# Fitting a nanobody to a DUF302 domain

This site asks a binder to cover nonpolar side chains spread across a helix and several strands, while accommodating the polar groups and backbone among them. The target is a DUF302 domain-containing protein from Hymenobacter coccineus, and the binder is a nanobody. All structures and binding effects here are predicted by computation, not measured in a laboratory.

Target sequence: MGLLHTTAADLPHFVLAHAKVMAMVVRAESAAGARLRPVFEQFATNRAYAGITFVWLPAADAAPAGPLLTAPFFCTFAQGQLVYSDTLTTEQQVRGVLHALHAHG

Starting nanobody: QVQLQESGGGLVQAGGSLRLSCAASGSIASFLLVGWYRQAPGKLRELVAAITSDGSITYADSVKGRFTISRDNAKNTVYLQMNSLKAEDTAVYYCNAFVLGADGIKTYWGQGTQVTVSS

In silico complex, binder last:
Amino acid sequence: MGLLHTTAADLPHFVLAHAKVMAMVVRAESAAGARLRPVFEQFATNRAYAGITFVWLPAADAAPAGPLLTAPFFCTFAQGQLVYSDTLTTEQQVRGVLHALHAHG
Amino acid sequence: QVQLQESGGGLVQAGGSLRLSCAASGSIASFLLVGWYRQAPGKLRELVAAITSDGSITYADSVKGRFTISRDNAKNTVYLQMNSLKAEDTAVYYCNAFVLGADGIKTYWGQGTQVTVSS
């Protein structure tokens, strides 16, 4: 399925339409965001995760309040419900959250 | 912090109607999604109906045609009109909201309201 580009306004539609959703939310340009975008794209094309819908979206509304708040945050949803949301800066962190979502009953 | 309070639950005969209300402490117009979920004893919590920020509505197949979700942004309240109630609709009904914050998406749950449908 690949990485889908969406918006904050449209994100709920993916959440309600798909059993498992993982979203990368980008607030501003950051080194972590630039590094993690191609990693997230690779996960989105990996057949092992075919049951997960991967989306990318800009966060259009708030100015960053510091270096950590400029890094992307990631959210996971299962069965229309939020499972995880936090700022992540490393591939290992993103993979860990992805694996937890993949294993989610 | 967003607080959600459900009301309107109770005991009703099969075929009857109830209207649930979910009052929010914040502006519901700014929420990404507000929805009703339910959990029966021994079952997983499931989506019943949701309204997205753009006004789009989704229903679970089991309630389509019988339940109607609506919102009143001025009162910061979301409603679930439940008609033609069946025994299988018996559950605790929860209101839930997704809110996009500066540091992530937050979810808020109410404490629930019991709906019991008798035969």

Numbering is sequential along each chain, not by an antibody scheme. At the start, the binder's CDR1 and CDR2 loops meet the target helix at P12, H13 and L16, while CDR3 covers target F73, F77 and L82. Each mutant is compared with the template, the best design so far, from which it is made.

## D to H at position 54, T to M at position 58

The predicted outcome of this pair is a large loss of affinity. In CDR2, M58 makes fuller contact with target L16. H54 rests on target A9, removing a charge near the similarly charged target D10 but surrendering a hydrogen bond to target H13. That bond may matter, though neither swap is isolated.

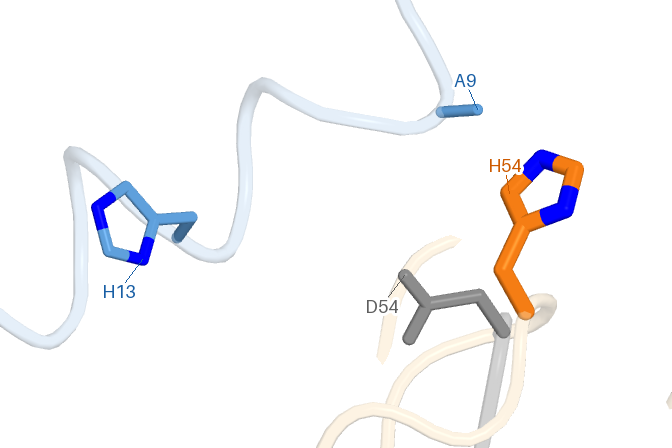
D to H at position 54 beside target A9 and H13, with the old side chain gray, the new orange and target residues blue. Throughout, dashed lines are the polar contacts of just the one model drawn; the text follows the consensus of the predictions, so the two can differ.

## T to I at position 107

This mutant is predicted to be a far worse binder than the template. T107 in CDR3 lies against target L82. Isoleucine removes its hydroxyl and adds bulk, but the mutant cannot be placed reliably, leaving the cause uncertain.

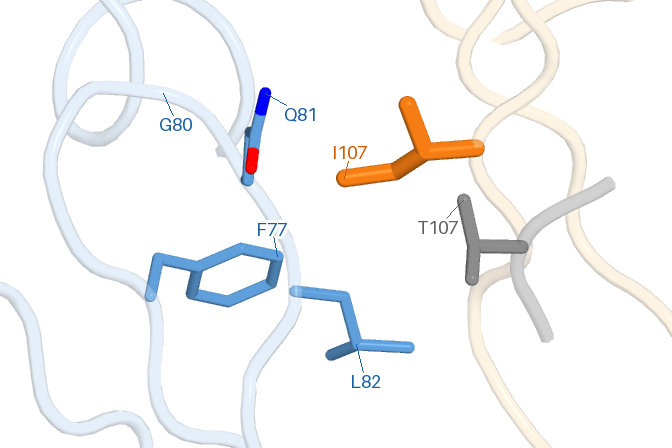
T to I at position 107, with target F77, Q81 and L82.

## I to Q at position 105

Modelled binding with glutamine worsens sharply. I105 in CDR3 touches target C75 and L82, and its backbone hydrogen-bonds to target S85. No dependable arrangement emerges for Q105; a polar amide plausibly suits these nonpolar neighbours poorly.

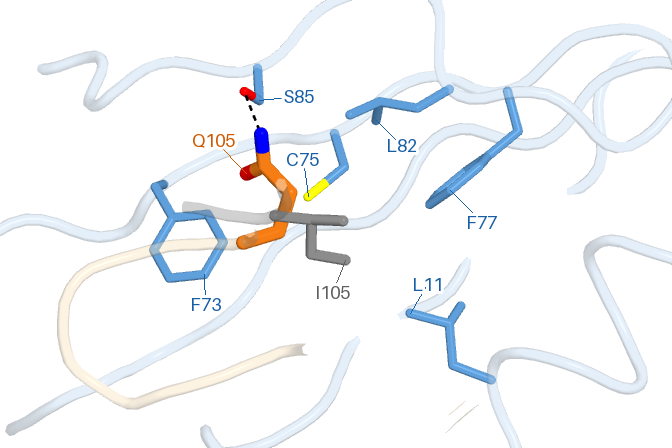
I to Q at position 105, with target C75, L82 and S85.

## L to F at position 33

By prediction, this mutant may well bind less tightly than the template. The CDR1 ring keeps leucine's contacts with target P12 and L16, but binder R45 and F98 lose hold of target Q81. The added bulk may shift the binder.

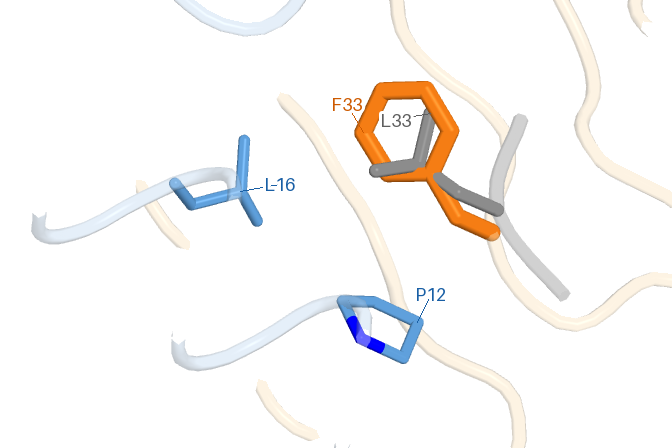
L to F at position 33, with target P12 and L16.

## T to E at position 58

This mutant is expected to perform worse than the template. Glutamate lies against target L16, which threonine only grazes, and binder L100 loses target F73. Holding a charge beside leucine probably costs favorable hydration.

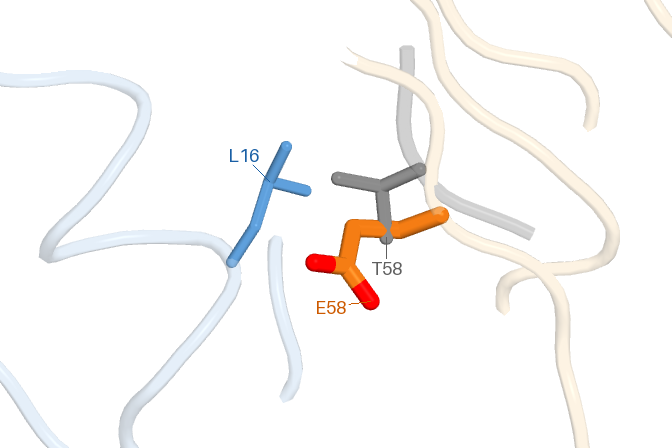
T to E at position 58, with target L16.

## S to T at position 56

The prediction is essentially no change in affinity. Threonine's extra methyl firms up a marginal CDR2 contact with target H13, without evident benefit, so serine stays.

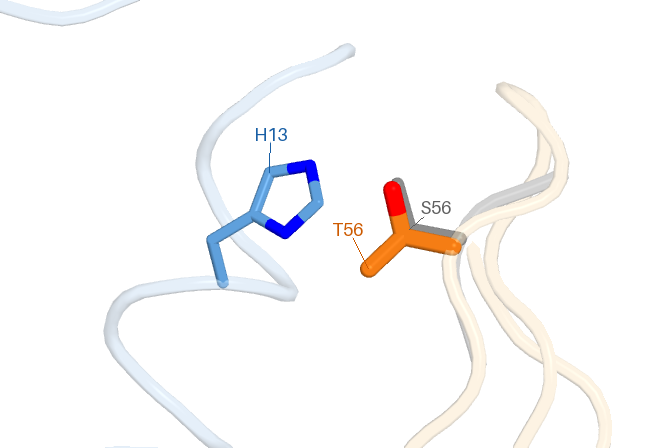
S to T at position 56, with target H13.

## G to W at position 104

This mutant is computed to be about as good a binder as the template. Tryptophan extends from CDR3 onto target V25 and F73, where glycine offers little. However, binder T52, L100 and I105 lose target P12, F73 and C75, respectively. Gains and losses may cancel, and glycine stays.

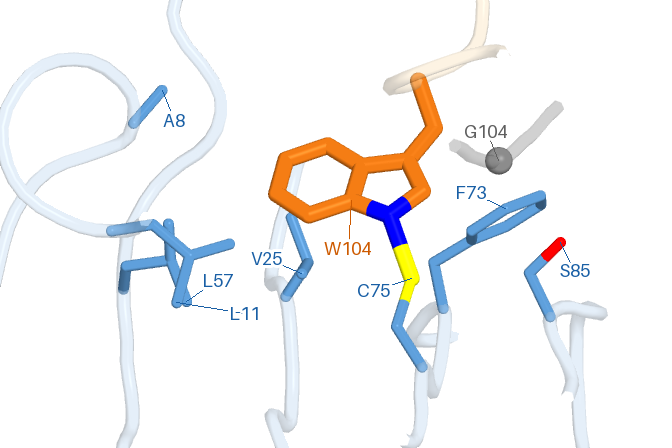
G to W at position 104, with target V25, F73 and C75.

## T to H at position 58

Predicted binding with histidine improves, and the swap enters the template. H58 turns threonine's glancing touch into packing against target L16. Glutamate also reaches that leucine, so the advantage probably lies in covering it with a largely uncharged ring.

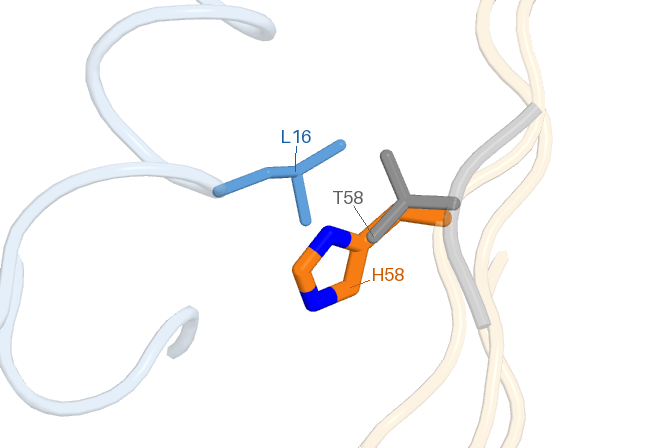
T to H at position 58, with target L16.

## L to Y at position 33

As modelled, this mutant may well bind far less tightly than the template. Tyrosine retains target P12 and L16, and binder L32 gains target A8. These contacts do not explain the loss, though a partly buried hydroxyl could be costly.

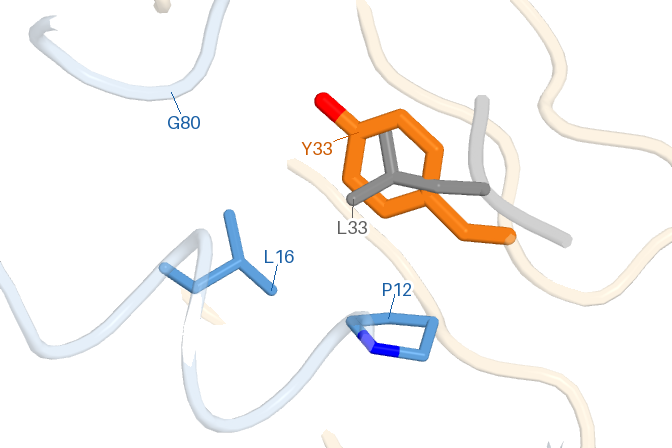
L to Y at position 33, with target P12, L16 and G80.

## T to Y at position 107

This mutant is predicted to perform far worse than the template. Yet tyrosine keeps target L82, adds target F77 and Q81, and hydrogen-bonds to the backbone of target G80. Binder L32 and F98 also gain helix contacts. Since isoleucine fares badly too, this position may tolerate little extra bulk.

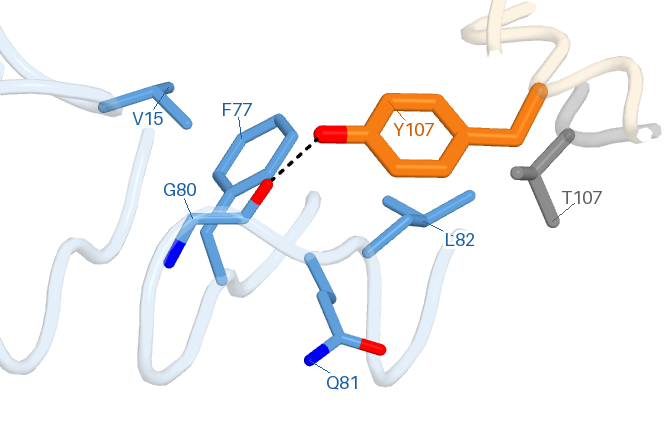
T to Y at position 107, with target F77, G80, Q81 and L82.

## T to V at position 52

The computed outcome is a gain of affinity, and valine is carried forward. Both side chains sit in CDR2 against target P12 and H13. Valine keeps threonine's shape but replaces its hydroxyl with a methyl, which is presumably easier to bury against those rings.

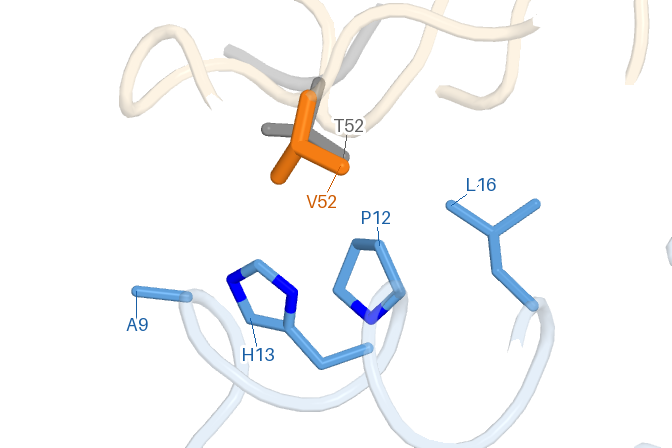
T to V at position 52, with target P12 and H13.

## D to Y at position 54, I to L at position 105

This mutant is expected to be a much worse binder than the template. Y54 trades the hydrogen bond to target H13 for contact with target A9, and binder A50 loses target L16. L105 adds target F73 and F77, while binder S53 engages target A9. The missing H13 bond is again a suspect, but either swap could be responsible.

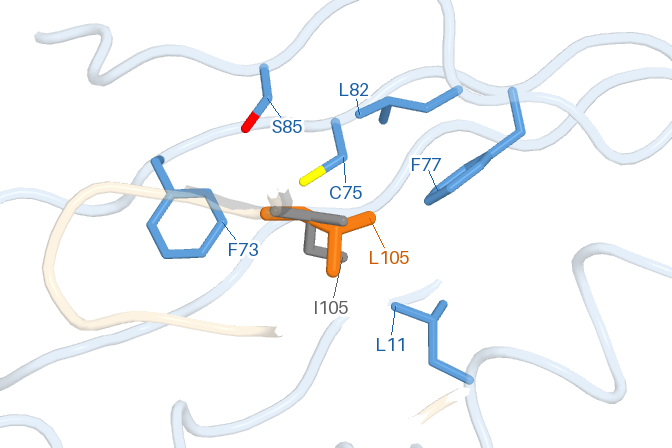
I to L at position 105, with target F73, C75, F77 and S85.

## L to Y at position 33, D to A at position 54

Computed binding with this pair worsens greatly, and the mutant's placement is unreliable. Alanine cannot reproduce aspartate's hydrogen bond to target H13, but Y33 is already damaging alone, so alanine's share is unknown.

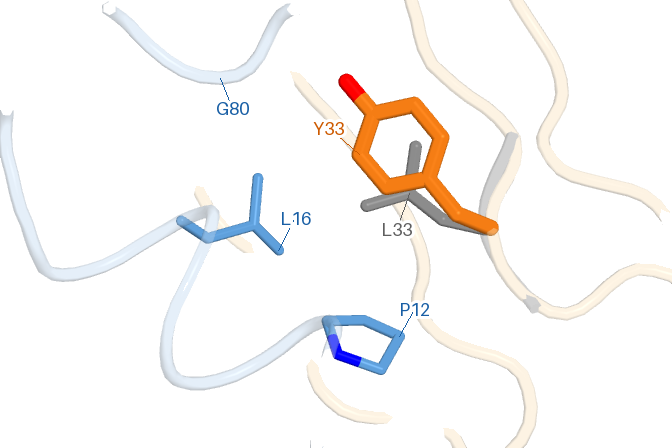
L to Y at position 33, overlaid on the earlier design's pose, with target P12, L16 and G80.

## L to N at position 32, F to W at position 98

The prediction is that this mutant may well bind more tightly than the template, and both swaps are kept. In CDR1, L32 only skims the helix, whereas N32 hydrogen-bonds to the backbone of target A8. In CDR3, the larger W98 keeps target F77 and exchanges target Q81 for L11 and P12, bridging strand and helix.

Binder L100 gains target A8 and V25, while I105 gains target F77 but loses its backbone bond to target S85. The new hydrogen bond and broader nonpolar cover may both help; neither swap can be credited separately.

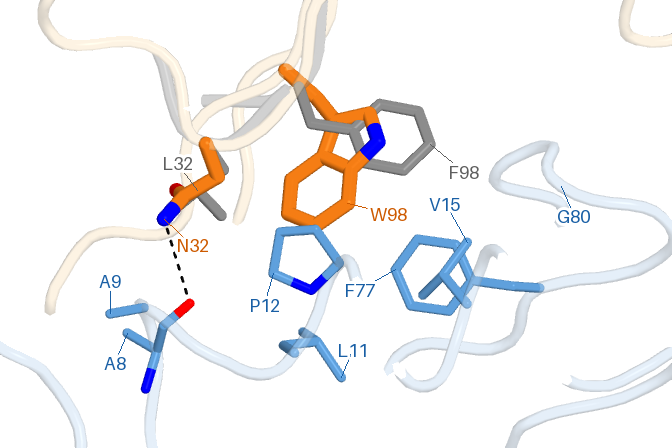
L to N at position 32 and F to W at position 98, with target A8, L11, P12 and F77.

## L to F at position 33, with N32 and W98 present

This mutant is modelled to perform on par with the template, which keeps leucine. Phenylalanine again meets target P12 and L16, now without losses elsewhere. Its earlier penalty apparently depends on the surrounding binder residues.

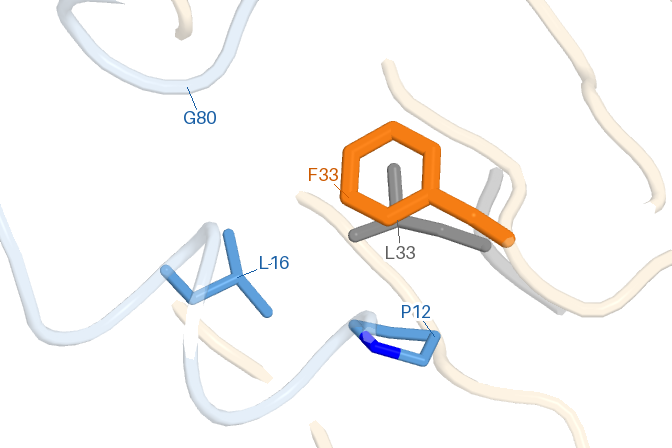
L to F at position 33, with target P12, L16 and G80.

## L to Y at position 100, I to S at position 105

The expected outcome of these CDR3 swaps is a large loss of affinity. Y100 exchanges target V25 for L11 and L57 and hydrogen-bonds to the backbone of target A8, while binder N32 loses its own bond there and L33 loses target P12. S105 restores the backbone bond to target S85 but gives up target F77. Competition for A8 and thinner nonpolar cover could each contribute.

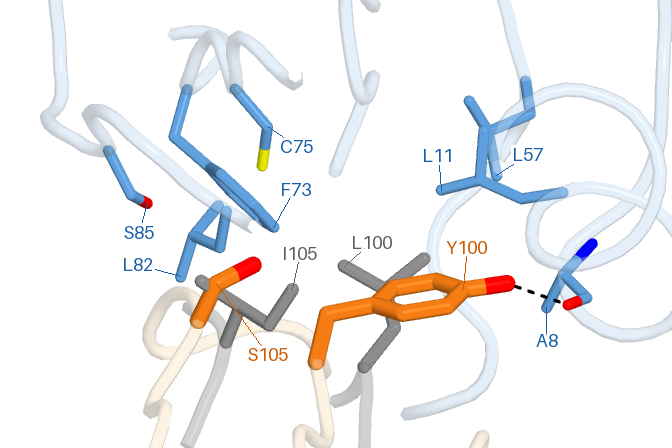
L to Y at position 100 and I to S at position 105, with target A8, L11, L57, F73, L82 and S85.

## G to K at position 104

This mutant is predicted to be about as good a binder as the template, and glycine remains. Binder I105 regains its backbone bond to target S85, but lysine only brushes target F73 and S85, suggesting a peripheral role.

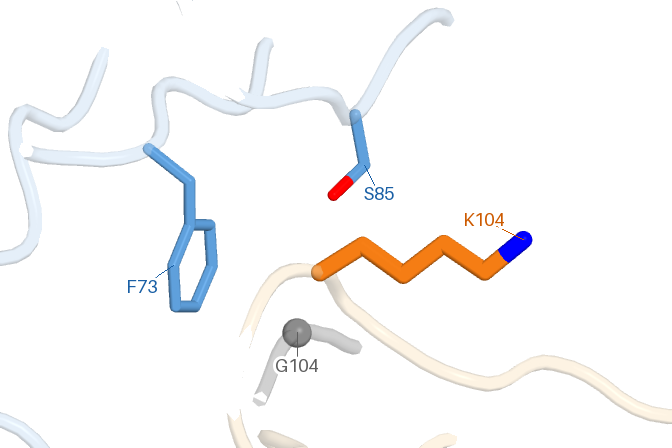
G to K at position 104, with target F73 and S85.

## S to Q at position 56, L to I at position 100

Modelled binding with this pair holds, and neither swap is adopted. Q56 lies more fully against target H13 than serine does, and binder N32 gains target P12. I100 keeps leucine's contacts with target A8, V25 and F73, consistent with their similar size and nonpolar character.

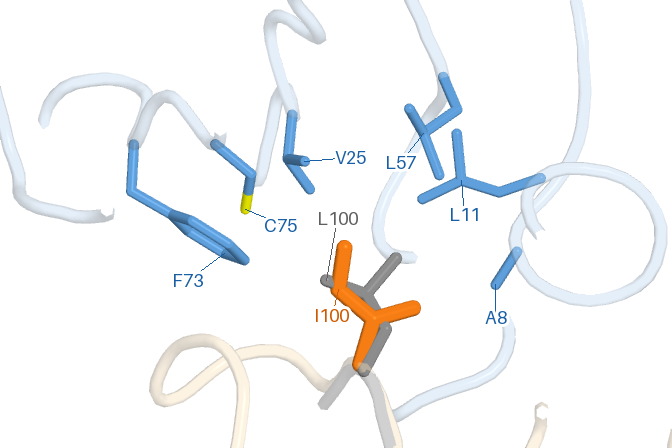
L to I at position 100, with target A8, V25 and F73.

## The resulting design and what the target wants

The best design carries four swaps: L to N at position 32, T to V at position 52, T to H at position 58 and F to W at position 98. It is predicted to bind far better than the starting nanobody, through a confidently modelled interface.

Final nanobody: QVQLQESGGGLVQAGGSLRLSCAASGSIASFNLVGWYRQAPGKLRELVAAIVSDGSIHYADSVKGRFTISRDNAKNTVYLQMNSLKAEDTAVYYCNAWVLGADGIKTYWGQGTQVTVSS

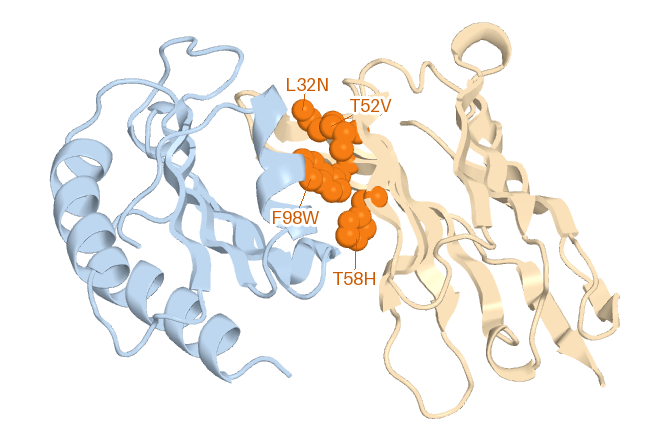
The whole final complex, with the target pale blue, the binder pale orange and side chains that differ from the start as orange spheres.

Along the target helix, the predictions favor a compact nonpolar valine at binder position 52, leucine at 33 and a histidine ring at 58. Binder N32 and D54 supply hydrogen bonds, though neither position is tested alone. Toward the strands, they favor nonpolar cover from W98 (in company with N32), leucine or isoleucine at 100 and isoleucine at 105, with a small threonine at 107. The binder's unvaried framework residues Y37 and R45 hydrogen-bond to target G80 and Q81, while positions 56 and 104 tolerate change without benefit.

The predictions disfavor tyrosine at 33, glutamate at 58, polar side chains at 105 and extra bulk at 107, and every pair that replaces D54 fares badly. On this surface, matching each position's size and polarity appears to count for more than adding contacts.